# Substitutions in a minibinder against a type-4 uracil-DNA glycosylase

The target is a type-4 uracil-DNA glycosylase from Chloroflexota.

Target sequence: MHALEAEVRRCQRCRLARTRTHAVPGEGDYRAVVMFVGEGPGYEEDRQGRPFVGRSGQFLTETLARLGIRREEVYITNVVKCRPPENRDPQPDELEACADYLERQVALINPRIIVTLGRFSMRRWFPNGTITKIHGQVRNIGRGRVAMAMFHPAAALRNPRWREAFEKDMQKLPPLIERARKANAAARRGEALPAGVPHPGDPDYEPAGQAGHPAEMPTENDESASATSAQ

Starting minibinder: MPWEEMKRLIRKLKRRFPEWKFDIDHGELFMERKNYPVVVIWHMHGLWFAEVSKGEASGLPEDIERSFKDSESVYLFLKELLR

In silico complex, binder last:
Amino acid sequence: MHALEAEVRRCQRCRLARTRTHAVPGEGDYRAVVMFVGEGPGYEEDRQGRPFVGRSGQFLTETLARLGIRREEVYITNVVKCRPPENRDPQPDELEACADYLERQVALINPRIIVTLGRFSMRRWFPNGTITKIHGQVRNIGRGRVAMAMFHPAAALRNPRWREAFEKDMQKLPPLIERARKANAAARRGEALPAGVPHPGDPDYEPAGQAGHPAEMPTENDESASATSAQ
Amino acid sequence: MPWEEMKRLIRKLKRRFPEWKFDIDHGELFMERKNYPVVVIWHMHGLWFAEVSKGEASGLPEDIERSFKDSESVYLFLKELLR
């Protein structure tokens, strides 16, 4: 992880390197059960080289604290590591150039729960989704892992409907964490994952209506139970 | 091109709605005015989206969400809605 974060800090792979103040690799527990994946750095994040430290990041941290989740227990990152100028959407070639870092972060941290915060992060695990339709949905993403789509906290702060949704959806996180910790404990003992307790996070390879994570929504880097009868 | 189209849209909206505040935050355009609905505009999947959140101060009976094939349609929608 340290070597990967250092590589990100000196990255020159796309044009965002020319306009950033600091690259923002990510921050948190390298063994986190939960990984938050936002869009890209804002003004404060760019200035400080840290993810989610502006007003929206404080809102995220406070929301986690109300649920008994310490910020240092999770891992927080973005789909692009450098601030887009004028806070625009990341462009396809920027997403493509940066995509490998997130892939490697997911592989190294190996979180059981991925929470997407925004439209572009959502596309990686909810390829045909529209954030206003699918926020709060939890899906199996294989290998004992789940993804949950959420509004970006910056948008939630500015839109009362989306703030209510963000706070309600985040309440799903404590039960998911409890299940994930039990699964991790069972795995450390050499035990199979609990059969007959399927969850929206059960590691079957395929959610209905999506064929995994192919290039279903172009990020422009184109260069997915039978579950048990349990609820 | 979506960013260039967004910038052209912002210029048109600012001219039509000079008392509104405009800000881009993580690729989404926020239009805000005290005692008016919050308007959010974004581009995704080749479509333009507009959401108008009523809030308590807005007087709208419900939130409005629409998708459009181009930014000009967003402009015409908001021009009619926010007269």

Every structure described here, and every gain, loss or lack of change, is a computed estimate rather than a measurement.

## Trial 1: G27H

The binder's G27 sits in a loop and forms a backbone-to-backbone hydrogen bond with target N87. Histidine here is predicted to be severely damaging, so the starting design remains the parent sequence. The variant has no reliable bound arrangement, suggesting that the loop needs glycine's small size or flexibility.

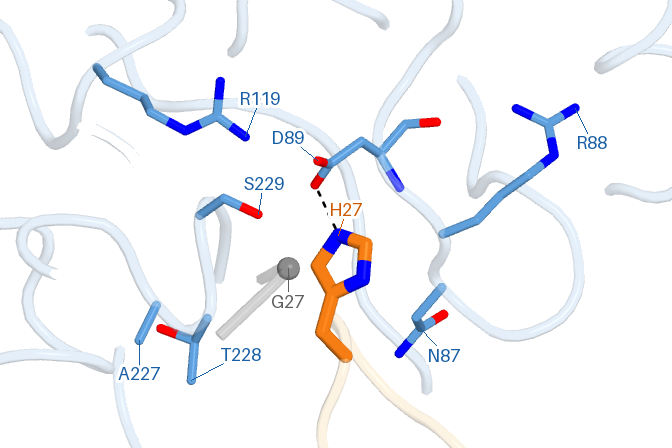
G27H near target N87, R88, D89 and R119, with the old side chain in gray, the new one in orange and target residues in blue. Throughout, dashed lines are the polar contacts of just the one model drawn; the text follows the consensus of the predictions, so the two can differ.

## Trial 2: E51D

On the binder's fourth strand, E51 forms a salt bridge with target R161 and both packs against and hydrogen-bonds to target W162. Shortening it to aspartate is predicted to boost binding, and E51D joins the parent sequence.

D51 keeps the salt bridge and packing but hydrogen-bonds to target N159 instead, while binder F49 gains contact with target T130. The shorter acid may hold its charge in a better position.

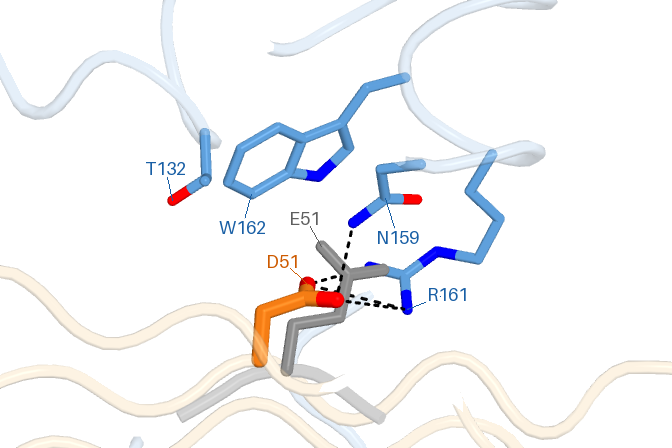
E51D among target T132, N159, R161 and W162.

## Trial 3: M44Q and S67L

Binder M44, on the third strand, lies against target R119, F120 and R123, while S67, on the fifth, has no lasting target contact. The pair is inferior by the score and is dropped.

Q44 touches only target R119, binder H45 loses its packing on target R123, and L67 stays unengaged. Losing methionine's nonpolar surface is a plausible cause, though the two effects cannot be separated.

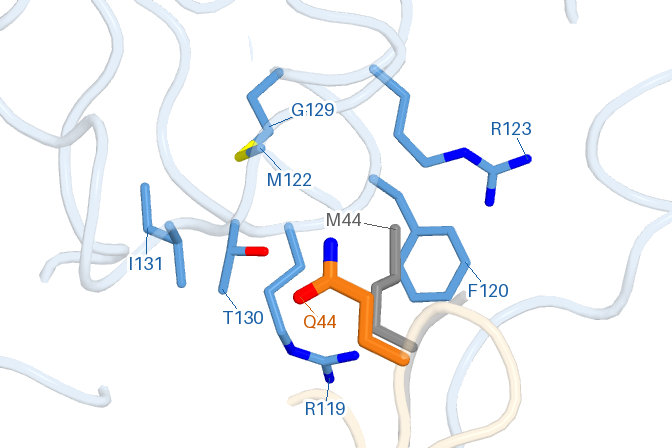
M44Q beside target R119, F120 and R123.

## Trial 4: F30L

F30, on the binder's second strand, rests on target A155 and R158. Leucine is predicted to diminish binding sharply, so phenylalanine stays.

L30 still reaches R158, but binder D25 loses its salt bridge to that arginine, and binder F49 leaves target T130. A flat aromatic ring may help position the arginine for its other partners.

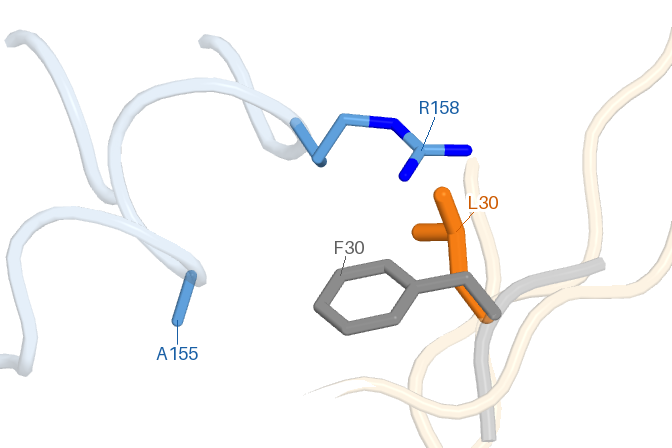
F30L with target A155 and R158.

## Trial 5: S53E

The binder's loop residue S53 hydrogen-bonds to target N159. Glutamate is predicted to be damaging and is not kept. E53 packs against N159 and hydrogen-bonds to the backbone of target R161, contacts that do not readily explain the decline.

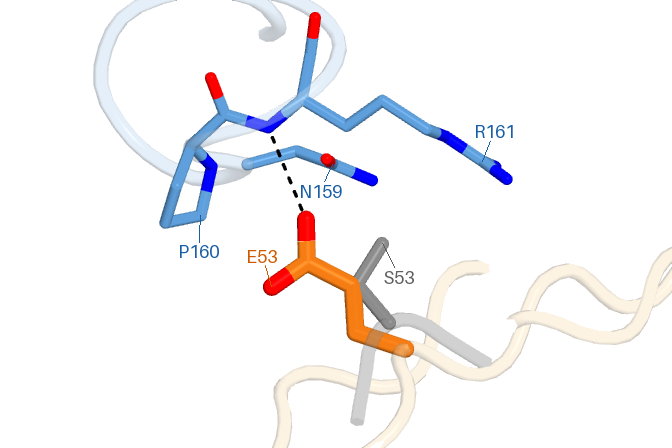
S53E near target N159, P160 and R161.

## Trial 6: E28M

From the binder's second strand, E28 forms a salt bridge with target R119. Methionine is predicted to be tolerated, with no clear gain, and the parent sequence stands. M28 rests against target A155, so nonpolar packing may make up for the lost charge pair.

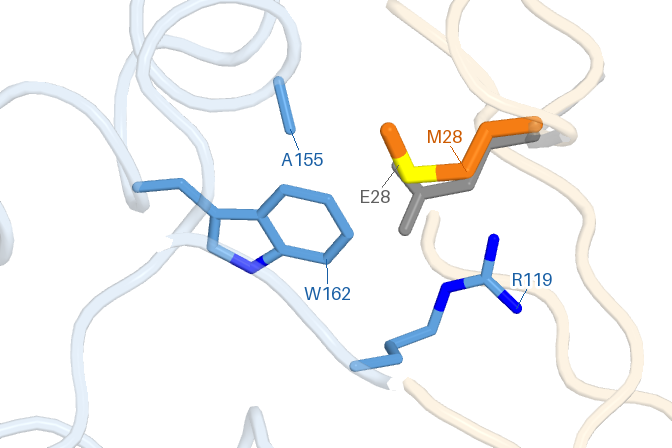
E28M with target R119, A155 and W162.

## Trial 7: F30R and E62D

These substitutions replace the binder's F30, which covers target A155 and R158, and its loop residue E62, which has no regular target partner. The variant is far inferior by the score and is discarded.

No dependable complex emerges. Placing an arginine beside target R158 could cause repulsion as well as removing the ring, although E62D may contribute.

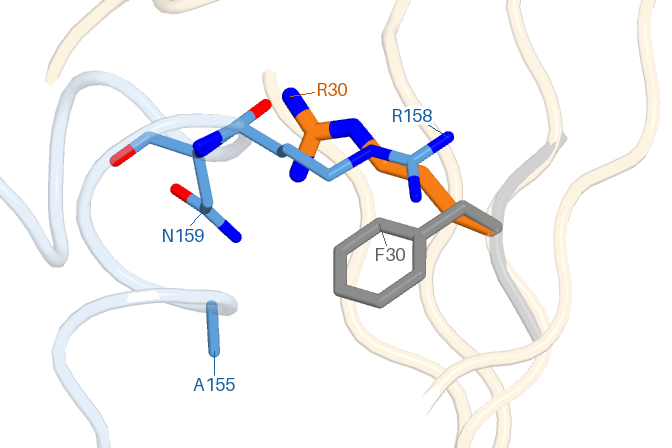
F30R laid onto the parent's pose, near target A155, R158 and N159.

## Trial 8: P61K and D70T

P61 and D70 lie in binder loops, and neither consistently touches the target. Together, the substitutions are predicted to be advantageous, and both enter the parent sequence.

Neither new residue engages the target. Elsewhere, binder V38 now packs against target N159, while binder D51 and S53 lose their hydrogen bonds to it. An indirect effect of loop shape or charge is possible, but the contacts offer no clear explanation, and neither substitution can be credited alone.

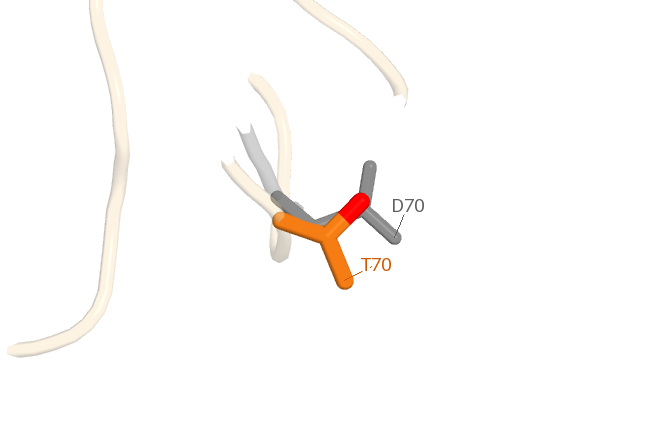
D70T, with no target residue close enough to be drawn.

## Trial 9: E28Q and L47M

Binder E28 leans on and pairs with target R119, whereas L47, on the binder's fourth strand, has no stable target contact. The score is essentially unchanged, and neither substitution is adopted.

Q28 only grazes target R119, A155 and W162, and M47 finds no partner. The salt bridge again appears dispensable.

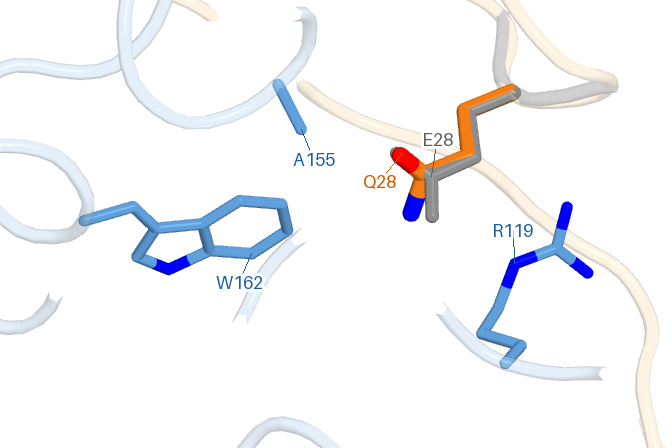
E28Q near target R119, A155 and W162.

## Trial 10: D51Q

Binder D51 pairs with target R161 and packs against target W162. The neutral amide is predicted to diminish binding, so aspartate remains.

Q51 keeps the packing and hydrogen-bonds to target N159, but the salt bridge is gone. Target R161 also loses a hydrogen bond from binder S53 and sits near the similarly charged binder K54. Negative charge probably matters more here than a bond to N159.

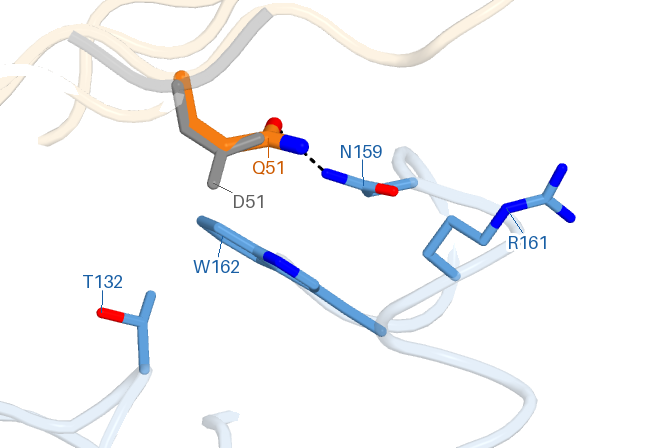
D51Q among target T132, N159, R161 and W162.

## Trial 11: D23Y

On the binder's first strand, D23 lies against target R158 and forms a salt bridge with it. Tyrosine is predicted to be highly damaging and is rejected. The variant cannot be placed on the target with confidence, perhaps because a bulky neutral ring disrupts the acidic cluster around that arginine.

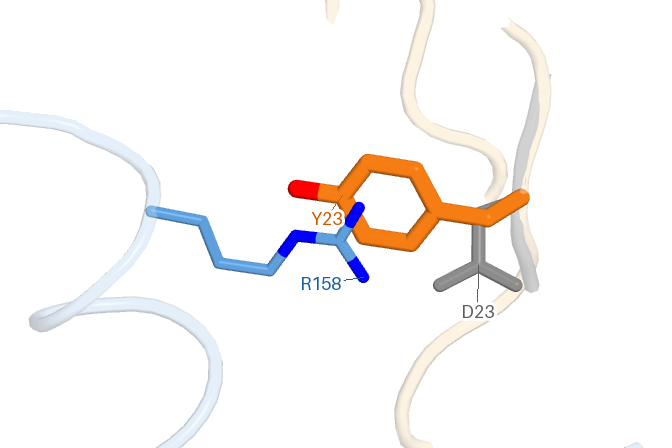
D23Y laid onto the parent's pose, beside target R158.

## Trial 12: F30Y

This substitution adds a hydroxyl to binder F30, the ring contacting target A155 and R158. The predicted effect is neutral, and F30 is retained.

Y30 packs against R158 alone. Leucine also loses the A155 contact yet fares much worse, which points to the aromatic ring on the arginine as the important feature.

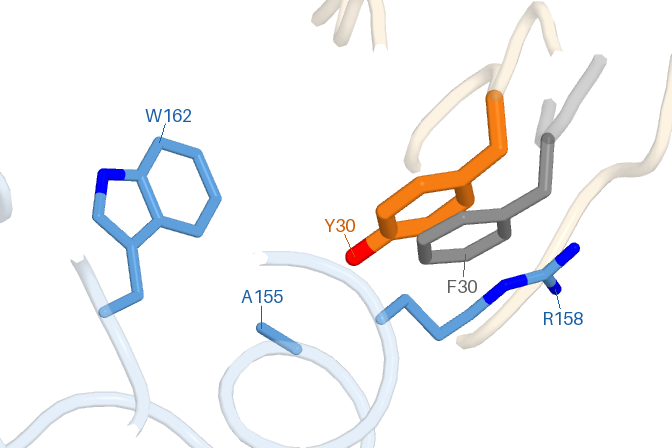
F30Y with target A155, R158 and W162.

## Trial 13: V38I and D51I

The binder's loop residue V38 touches target N159, and its D51 engages target R161 and W162. With isoleucine at both positions, the design is far inferior by the score and is set aside.

I38 reaches target R158 and N159, and I51 meets target T132 and W162. However, the salt bridge disappears and binder K54 approaches target R161. Binder W42 also loses target T132 and W162, and binder H43 loses its backbone hydrogen bond to target R119. Removing the acid is the likelier cause, given D51Q.

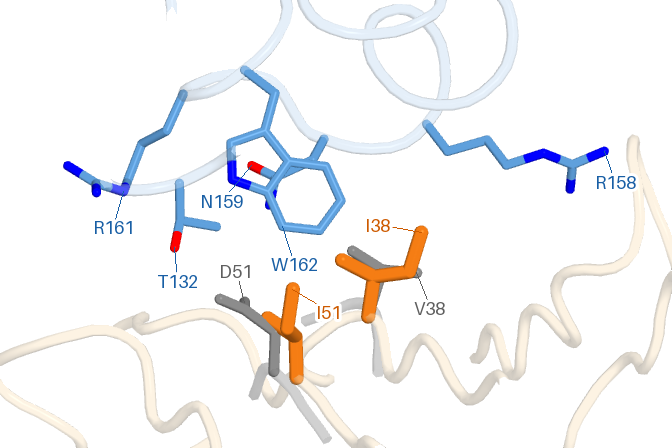
D51I and V38I with target T132, R158, N159, R161 and W162.

## Trial 14: E28M and V38I

In the parent sequence, E28 pairs with target R119 and V38 contacts target N159. The double substitution is predicted to be tolerated, without enough change to carry it forward.

M28 packs against target R119 and W162, and I38 adds target R158. The extra packing brings no evident net benefit, but the tolerance of I38 further implicates D51I in the previous trial.

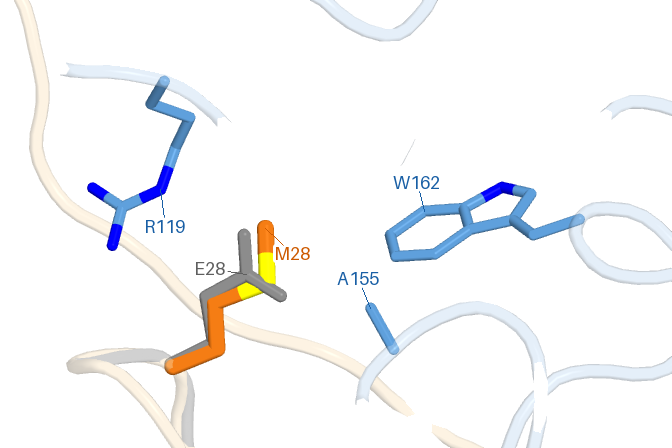
E28M beside target R119, A155 and W162.

## Trial 15: W3D and K69T

W3, in the binder's first helix, lies against target E86 and R88 and hydrogen-bonds to E86. The binder's loop residue K69 has no persistent target contact. A steep drop in binding is predicted, and the parent sequence stands.

No trustworthy bound structure results. Aspartate removes a broad ring and may repel target E86, though a role for K69T cannot be excluded.

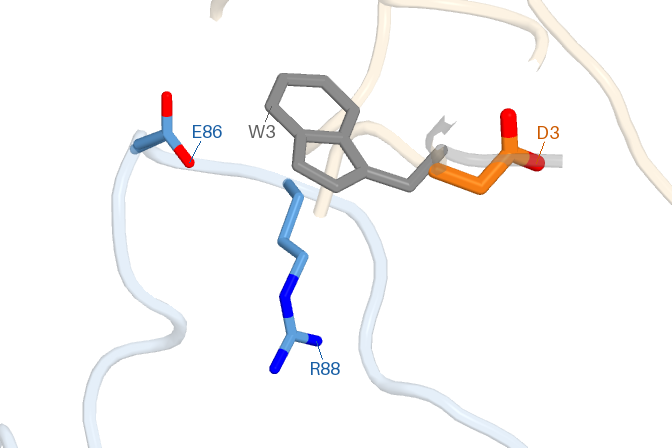
W3D laid onto the parent's pose, near target E86 and R88.

## Trial 16: G27H and E28Y

Binder G27 bonds through its backbone to target N87, and neighboring E28 pairs with target R119. The combination is predicted to be severely damaging and is not kept.

H27 contacts target E39, D89, P90 and F120, hydrogen-bonding to D89 and, through its backbone, to R119. Y28 packs against target R119, A155 and W162. Yet binder positions 24 and 27 both let go of target N87, and binder W3 loses its hydrogen bond to target E86. Since G27H also fares badly alone, histidine probably displaces the loop at a cost the new contacts cannot repay.

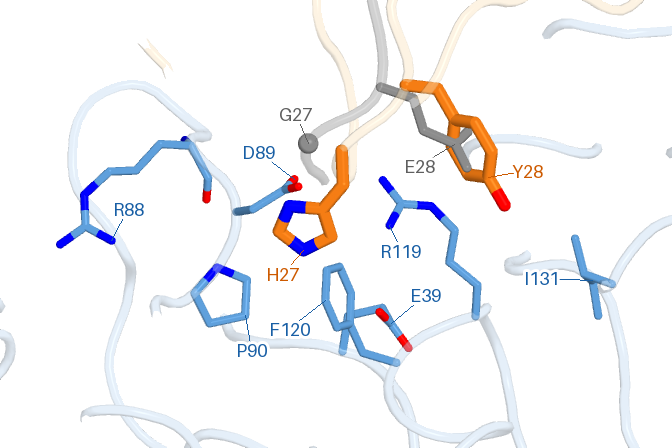
G27H and E28Y near target E39, D89, P90, R119 and F120.

## The final design: E51D, P61K and D70T

The best design comes from trial 8 and carries E51D, P61K and D70T. It is far superior to the start by the score, and its interface is predicted with confidence.

Final sequence: MPWEEMKRLIRKLKRRFPEWKFDIDHGELFMERKNYPVVVIWHMHGLWFADVSKGEASGLKEDIERSFKTSESVYLFLKELLR

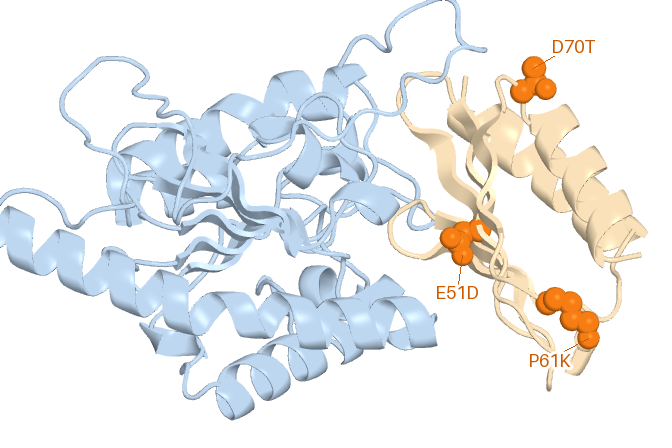
The final complex, with the target in pale blue, the binder in pale orange and side chains that differ from the start as orange spheres.

## What this target wants from a binder

The predictions favor acids facing target R158 and R161. Binder D23, D25 and E32 surround the first, alongside an aromatic ring, F or Y, at position 30. Binder D51 and D63 meet the second, with aspartate preferred over glutamate at 51.

They also favor keeping binder W3 against target E86 and R88, and binder G27, which joins I24 in backbone bonds to target N87. Binder M44 and the small, polar S53 appear worth preserving, though the evidence for W3 and M44 comes from paired substitutions. Binder V40 and W42 cover target W162 in the model but are untested. Position 28 is permissive, and K61 with T70 is favored despite lying outside the interface.

The changes to avoid are those that remove the acid at binder position 23 or 51, take the ring from 30, or crowd the loop at 27. In these predictions, new contacts do not make up for disturbing those anchors.